The target is a bacterial Knr4/Smi1-like domain-containing protein.

Target sequence: MASIVYTIQNLPNLLPLKAASNTEITDAELQLRIRFSDEYKAYLSTFGAIIADGIELTGVAKSEHRNVVPVTKQEWDLNNNVPHTMYVVESTGIDGVIIWQDTSGLIYQTSPGTQPKQIAKSLNDYIIGRTK

Starting nanobody, numbered sequentially rather than by an antibody scheme: QVQLQESGGGLVQAGGSLRLSCAASGSLSSIYTAGWYRQAPGKQREFVAISAEGRTSYAGSVKGRFTISRDNAKNTVYLQMNSLEPEDTAVYYCNVKDGFKSYWGQGTQVTVSA

Backbone model:
């Protein structure tokens, strides 16, 4: 239970940011006109956002490059193939690869101008695969 | 274009202290991420400390002995190293990440003698 929280707490060299309040989470959903998955909400309410070795996830944060709202809006503008029901969970910085999640918790990958391709069933599974 | 220059390394006896500085030339936002890493001979580079958005984290081996800090007016990042041990001997590298751009210094040698 709460697998994403346990997985992230055990990442090496983890720097969690300020946990997001329920109000901050609902404000982010309103600004994007979407619903976050229960998994992503658990992540936000625990960590806000994170920086770890080789992994920087979006969330509720001061820096625009890790804030899920402006990052998602920017990536929607850059790739018309992405439904506005998905939000960015990681901008990898490698070849324009972006990692997305939908309300059900499925994880997708895009490259510039491509269709989203499902690559994991949950953020938890995605993070486990990144750290192997 | 940002360039980083570390300074403050040197030779010190075990139990001593050093303060490393990392000065940035160029323009950084006020909310950059700063870190220190080190590489001992024959080993892979390892994490030492990170600072972002008013939060800090340290490698377990340096916690309580090292302190990362910054002076944003001077675009300078510091690493205060106390109670130094011979195993702290390494080249220390400063890292700054501003948005998606990551910058590395060339490193400064720290040598701790028994």
């Amino acid at each position: 239970m709460a697998s994403i929280v346990y997985t992230i707490q055990n990442l090496p060299n983890l720097l969690p940011l300020k946990a997001a309040s329920n109000t901050e989470i609902t404000d982010a959903e309103l600004q994007l006109r979407i619903r976050f998955s229960d998994e992503y909400k658990a992540y936000l309410s625990t960590f806000g956002a994170i920086i770890a070795d080789g992994i920087e996830l979006t969330g509720v944060a001061k820096s625009e490059h890790r804030n899920v709202v402006p990052v998602t809006k920017q990536e929607w503008d850059l790739n018309n193939n992405v439904p506005h029901t998905m939000y960015v969970v990681e901008s990898t910085g490698i070849d324009g690869v972006i990692i997305w999640q939908d309300t059900s918790g499925l994880i997708y990958q895009t490259s510039p101008g491509t269709q989203p391709k499902q690559i994991a069933k949950s953020l938890n599974d995605y993070i486990i695969g990144r750290t192997k | 274009q940002v360039q980083l220059q570390e300074s403050g390394g040197g030779l010190v006896q075990a139990g001593g202290s050093l303060r490393l500085s990392c000065a940035a030339s160029g323009s950084l936002s006020s909310i950059y991420t700063a870190g220190w890493y080190r590489q001992a001979p024959g080993k892979q580079r390892e994490f030492v400390a990170i600072s972002a958005e008013g939060r800090t984290s340290y490698a377990g081996s340096v916690k309580g002995r090292f302190t990362i800090s910054r002076d944003n007016a001077k675009n300078t990042v510091y690493l205060q190293m106390n109670s130094l041990e011979p195993e702290d001997t390494a080249v220390y590298y400063c890292n700054v990440k501003d948005g998606f751009k990551s910058y590395w210094g060339q490193g400064t040698q720290v040598t701790v003698s028994a």

Nothing here has been tested at the bench: every structure and every effect on binding is a computed prediction.

## G99R

Would you expect G99R to destabilise the complex? Yes, it is likely much less stable. In the binder's CDR3, Gly99 only grazes target His65, and with arginine there the model finds no reliable binding arrangement. The loop may need glycine's small size or flexibility.

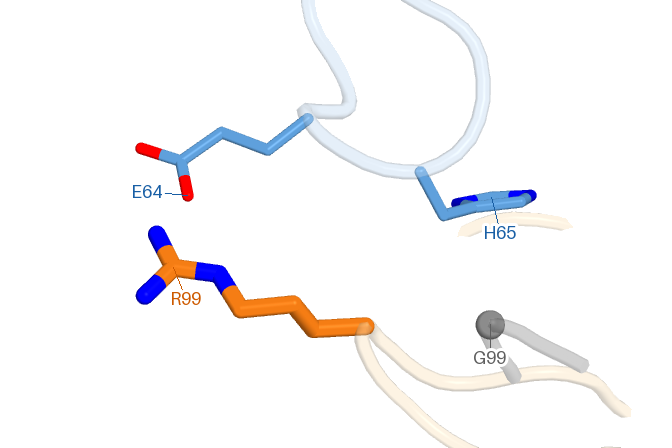
G99R near target Glu64 and His65, with the old side chain gray, the new one orange and target residues blue. Dashes in these pictures mark polar contacts in a single prediction; the text counts only contacts that most of the models share.

## K97N

K97N would impair recognition of the target: true? True, predicted recognition falls sharply. CDR3's Lys97 forms a salt bridge with target Glu56, which a short, neutral asparagine cannot reproduce, and the mutant has no convincing fit.

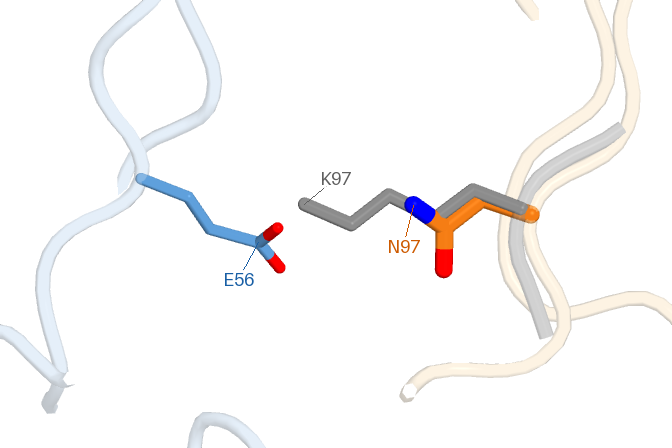
K97N overlaid on the earlier pose, beside target Glu56.

## A52I/F100R

Can I order A52I/F100R without worrying about losing binding? No, binding likely drops steeply. CDR2's Ala52 brushes target Leu15, Leu17 and Ile51, while CDR3's Phe100 rests on target His65. The mutant cannot be placed reliably, and either change could be responsible.

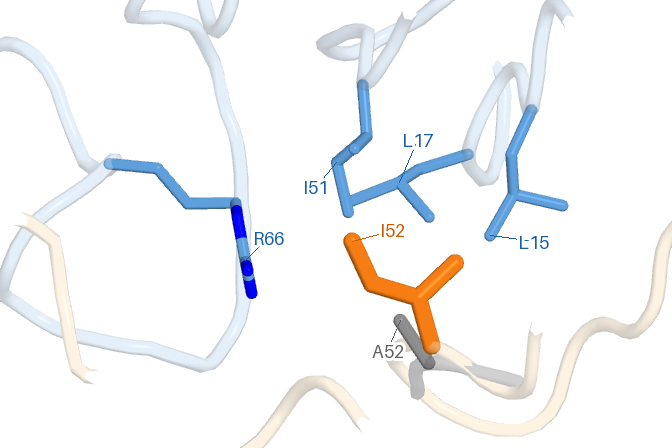
A52I overlaid on the earlier pose, among target Leu15, Leu17, Ile51 and Arg66.

## S30P/T33D

Can you tell me whether S30P/T33D damages the interface? No, it likely benefits binding. In CDR1, Thr33's hydrogen bond to target Arg66 becomes a salt bridge from Asp33, which also hydrogen-bonds to target Ser63 and His65. That may outweigh sitting near the target's negative Glu56. Binder position 30 makes no lasting contact either way, though proline could help by stiffening the loop. This mutant becomes the template, the design that further changes build on.

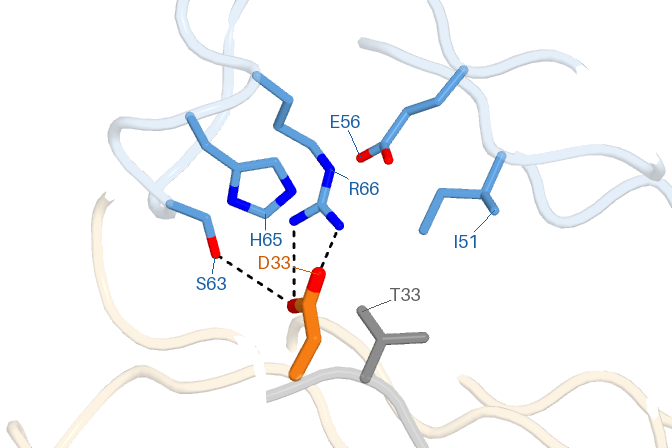
T33D with target Ile51, Glu56, Ser63, His65 and Arg66.

## K97F

Could you tell me whether K97F improves affinity? No, predicted affinity drops heavily. Like lysine, the binder's Phe97 leans on target His65, but it loses the salt bridge to target Glu56. Packing alone seems a poor substitute for charge.

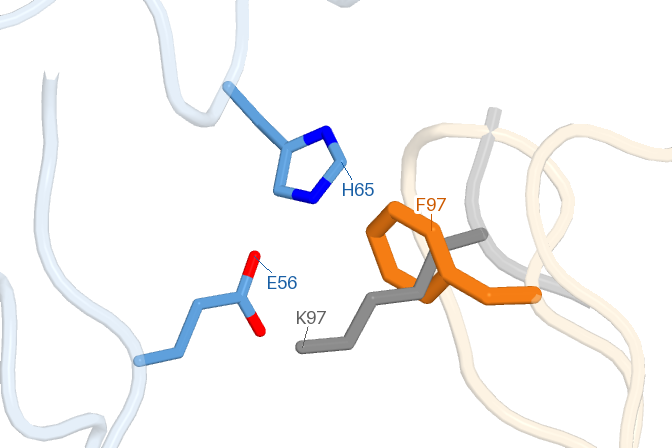
K97F beside target Glu56 and His65.

## Y58A/K97Y

Does the nanobody bind better with Y58A/K97Y? No, it is predicted to bind far worse. Its Tyr97 stays against target His65 but forfeits the Glu56 bridge, and its Asp33 loses two hydrogen bonds. In CDR2, Ala58 gives up a faint contact with target Asn13.

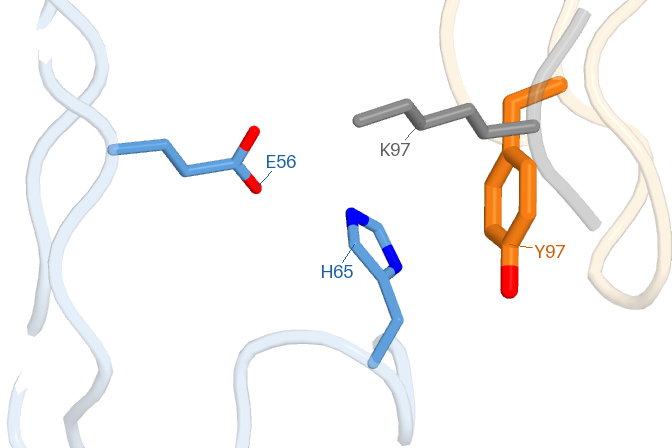
K97Y beside target Glu56 and His65.

## R55L/Y58N

Would you expect R55L/Y58N to destabilise the complex? No, stability likely stays about the same. CDR2's Arg55 lies against target Leu15 and Leu17 and hydrogen-bonds to the backbone of target Pro16 and Leu17. Leucine keeps only the Leu17 packing, suggesting those bonds are dispensable. Binder Asn58, like tyrosine, just skims target Asn13. The template is unchanged.

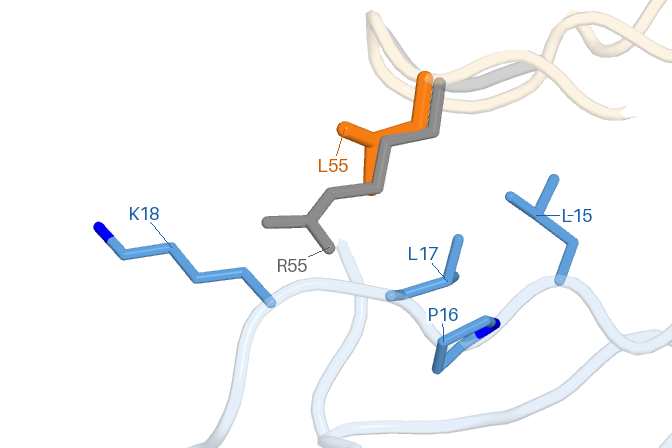
R55L along target Leu15, Pro16, Leu17 and Lys18.

## R55D/G99Y

R55D/G99Y would impair recognition: true? True, and severely so in the prediction. The template's Arg55 holds the target loop around Leu17, and its Gly99 backbone hydrogen-bonds to target His65. With both replaced, no trustworthy complex emerges to show which matters more.

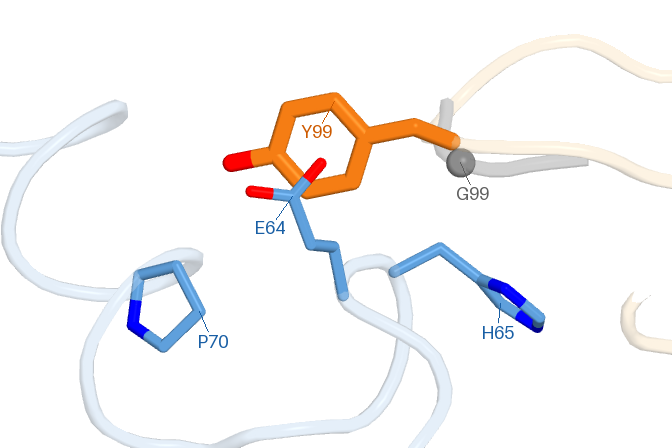
G99Y overlaid on the earlier pose, near target Glu64, His65 and Pro70.

## R55Q

Can I order R55Q without risking binding? Yes, binding is expected to improve. Glutamine drops arginine's backbone hydrogen bonds but still lies across target Leu15 and Leu17. Binder Ile50 regains contact with target Leu15, and binder Ser57 a hydrogen bond to the target's Leu14 backbone, although the binder's Asp33 and Glu53 shed some hydrogen bonds. CDR2 perhaps seats more comfortably. This is the new template.

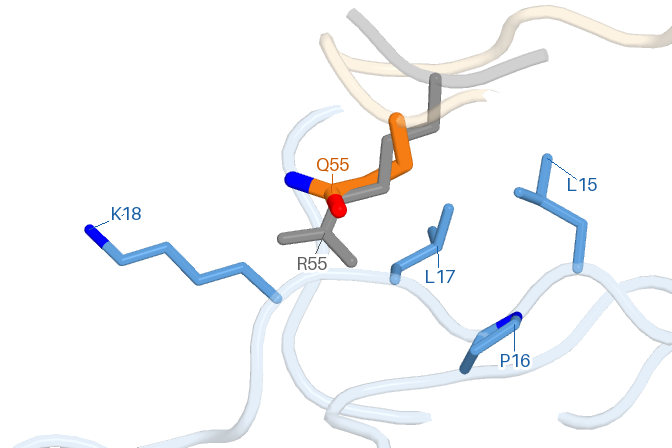
R55Q along target Leu15, Pro16, Leu17 and Lys18.

## S57R/K97Y

Would you be able to say whether S57R/K97Y damages the interface? Yes, binding likely suffers badly. The changes remove both the small CDR2 serine that bonds to the target's Leu14 backbone and the lysine that pairs with target Glu56. No dependable fit is found.

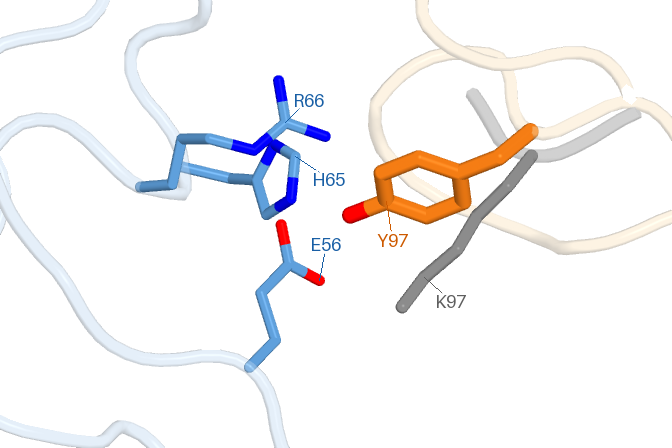
K97Y overlaid on the earlier pose, near target Glu56, His65 and Arg66.

## D33T/E53D

May I ask whether D33T/E53D improves affinity? No, computed affinity falls a long way. Binder Thr33 hydrogen-bonds to target Ser63 and Arg66 but cannot form a salt bridge. In CDR2, Asp53 keeps glutamate's contacts, including its own bridge to Arg66. This points to the lost charge at 33, though the shorter acid may also cost something.

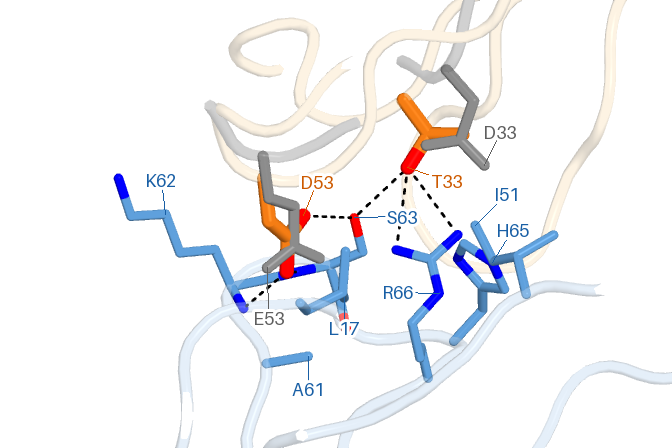
D33T/E53D with target Leu17, Ile51, Ala61, Lys62, Ser63, His65 and Arg66.

## I31D/D33S

Is binding better with I31D/D33S? No, it is modelled as much worse. Binder Ser33 offers target Arg66 only a hydrogen bond, while CDR1's Asp31 touches target Lys62 and Ser63 as isoleucine does. An acid two positions away apparently cannot stand in for Asp33.

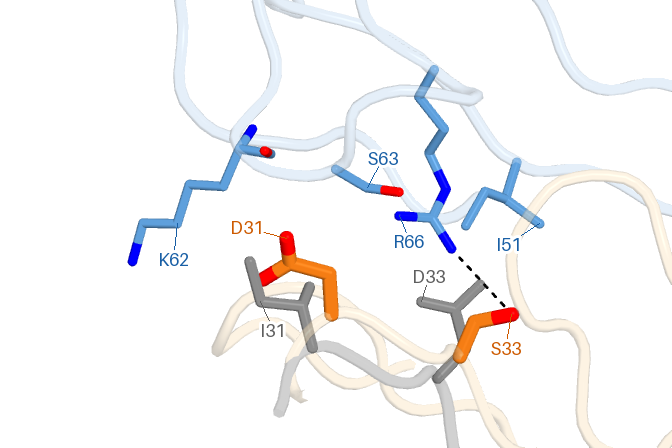
I31D/D33S with target Ile51, Lys62, Ser63 and Arg66.

## Q55D

Would you expect Q55D to destabilise the complex? Yes, likely by a wide margin. Where binder Gln55 rests on target Leu15 and Leu17, aspartate hardly reaches them. A short, charged side chain probably suits these greasy neighbours poorly, and new contacts elsewhere do not compensate.

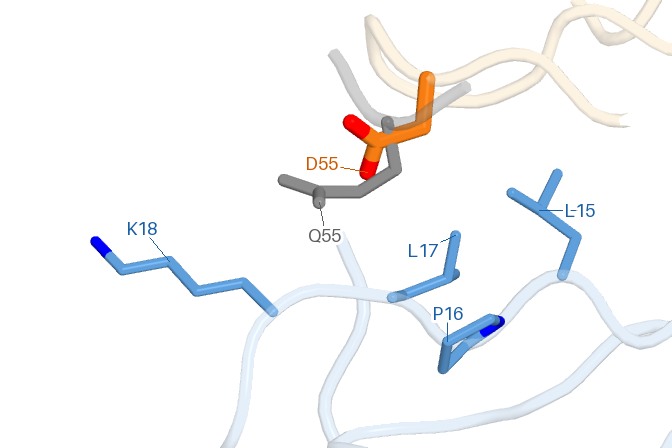
Q55D along target Leu15, Pro16, Leu17 and Lys18.

## T56V/F100Y

T56V/F100Y would impair recognition: true? Not true; predicted recognition improves. Binder Tyr100 loses phenylalanine's contact with target Ser91, but stays against target His65 and adds a hydrogen bond to its backbone. CDR2's Val56, like threonine, only grazes target Leu15. The new bond is a plausible cause, though neither change is tested alone. Both join the template.

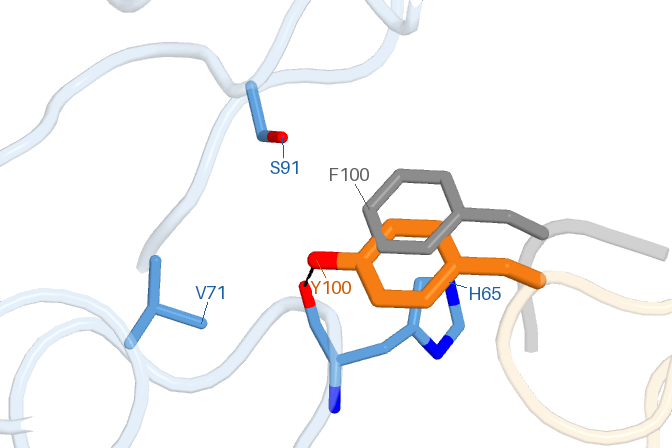
F100Y with target His65, Val71 and Ser91.

## Q55N/G99E

Can I order Q55N/G99E and count on keeping binding? No, binding likely plummets. Asparagine shortens the side chain that reaches target Leu15 and Leu17, while glutamate adds bulk and charge near target His65. The model cannot settle on a complex, so the cause stays open.

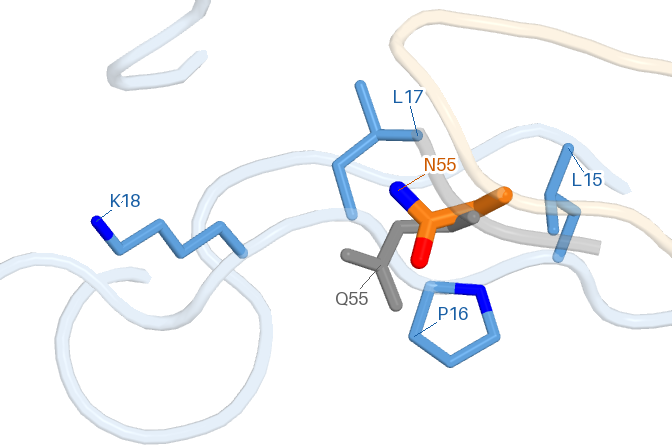
Q55N along target Leu15, Pro16, Leu17 and Lys18.

## Q55E/G99T

Can you tell me whether Q55E/G99T damages the interface? Yes, binding likely suffers greatly. Both new residues keep their predecessors' contacts, but binder Ile31 leaves target Lys62 and Ser63, and binder Tyr100 loses its hydrogen bond to target His65. Replacing glycine may shift the loops, or the added charge may be unwelcome.

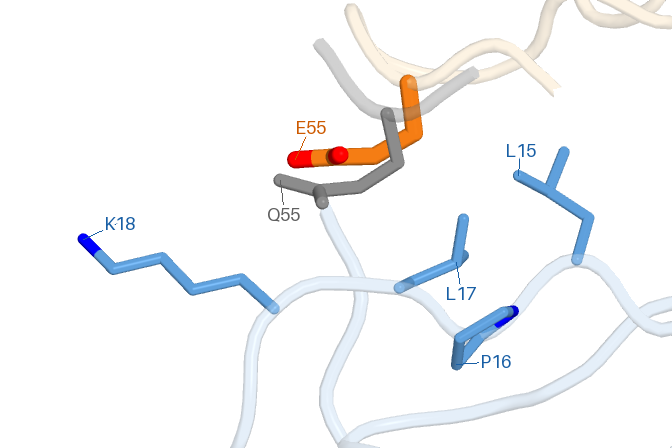
Q55E along target Leu15, Pro16, Leu17 and Lys18.

## E53F/Y100H

Could you say whether E53F/Y100H improves affinity? No, predicted affinity is far lower. Binder Glu53 bridges to target Arg66 and hydrogen-bonds to the backbone of target Lys62 and Ser63, and a phenylalanine ring can do neither. With the tyrosine beside target His65 also replaced, no credible arrangement remains.

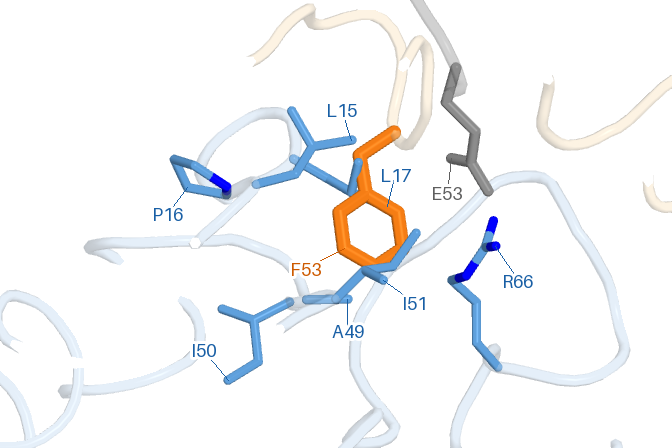
E53F overlaid on the earlier pose, with target residues including Leu15, Leu17, Ile51 and Arg66.

## G99R/Y100F

Does the nanobody bind better with G99R/Y100F? No, the prediction is far worse. Its Arg99 gains a salt bridge to target Glu64, but its Phe100 has no lasting hold on the target and its Ile31 slips off target Lys62 and Ser63. One new ion pair seems not to repay those losses.

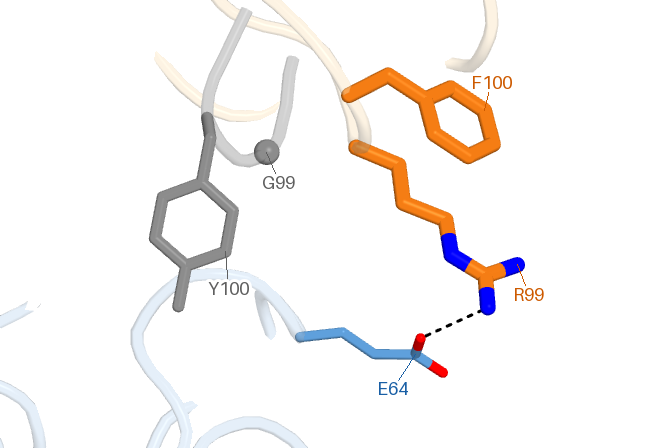
G99R/Y100F near target Glu64, with the old binder overlaid on the new pose.

## What this target wants

The best design carries S30P/T33D/R55Q/T56V/F100Y and is predicted to bind far better than the starting nanobody, with a confidently modelled interface.

Its sequence: QVQLQESGGGLVQAGGSLRLSCAASGSLSPIYDAGWYRQAPGKQREFVAISAEGQVSYAGSVKGRFTISRDNAKNTVYLQMNSLEPEDTAVYYCNVKDGYKSYWGQGTQVTVSA

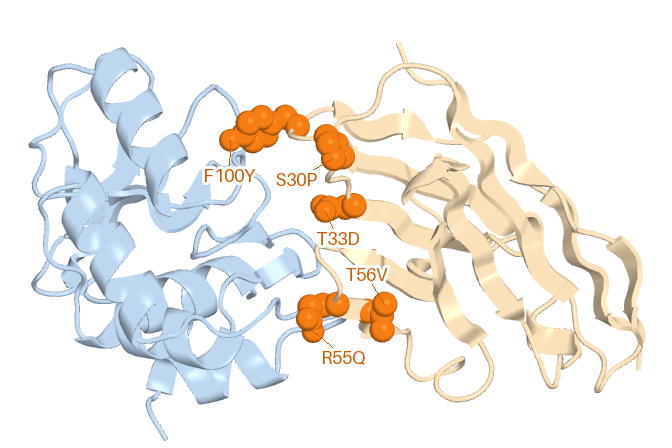
The final complex, with the target pale blue, the binder pale orange and side chains that differ from the start as orange spheres.

The predictions favor two binder acids, Asp33 and Glu53, around target Arg66, with Glu53 also gripping the target backbone at Lys62 and Ser63 and binder Ile31 resting alongside. Against the target's Asn13 to Leu17 loop, the favored design keeps Phe47, Ile50 and a small, hydrogen-bonding Ser57. Binder position 55 does best with neutral glutamine, long enough to reach target Leu15 and Leu17.

In CDR3, the predictions favor glycine at 99, tyrosine at 100 against target His65, and lysine at 97. Every mutant replacing that lysine fares much worse, although its bridge to target Glu56 is not among the final model's main contacts. They argue against aspartate at 55 and, on evidence from paired changes, against removing the charge at 33 or 53. Every side chain tried at 99 also accompanies a large predicted loss, even when it makes a salt bridge of its own.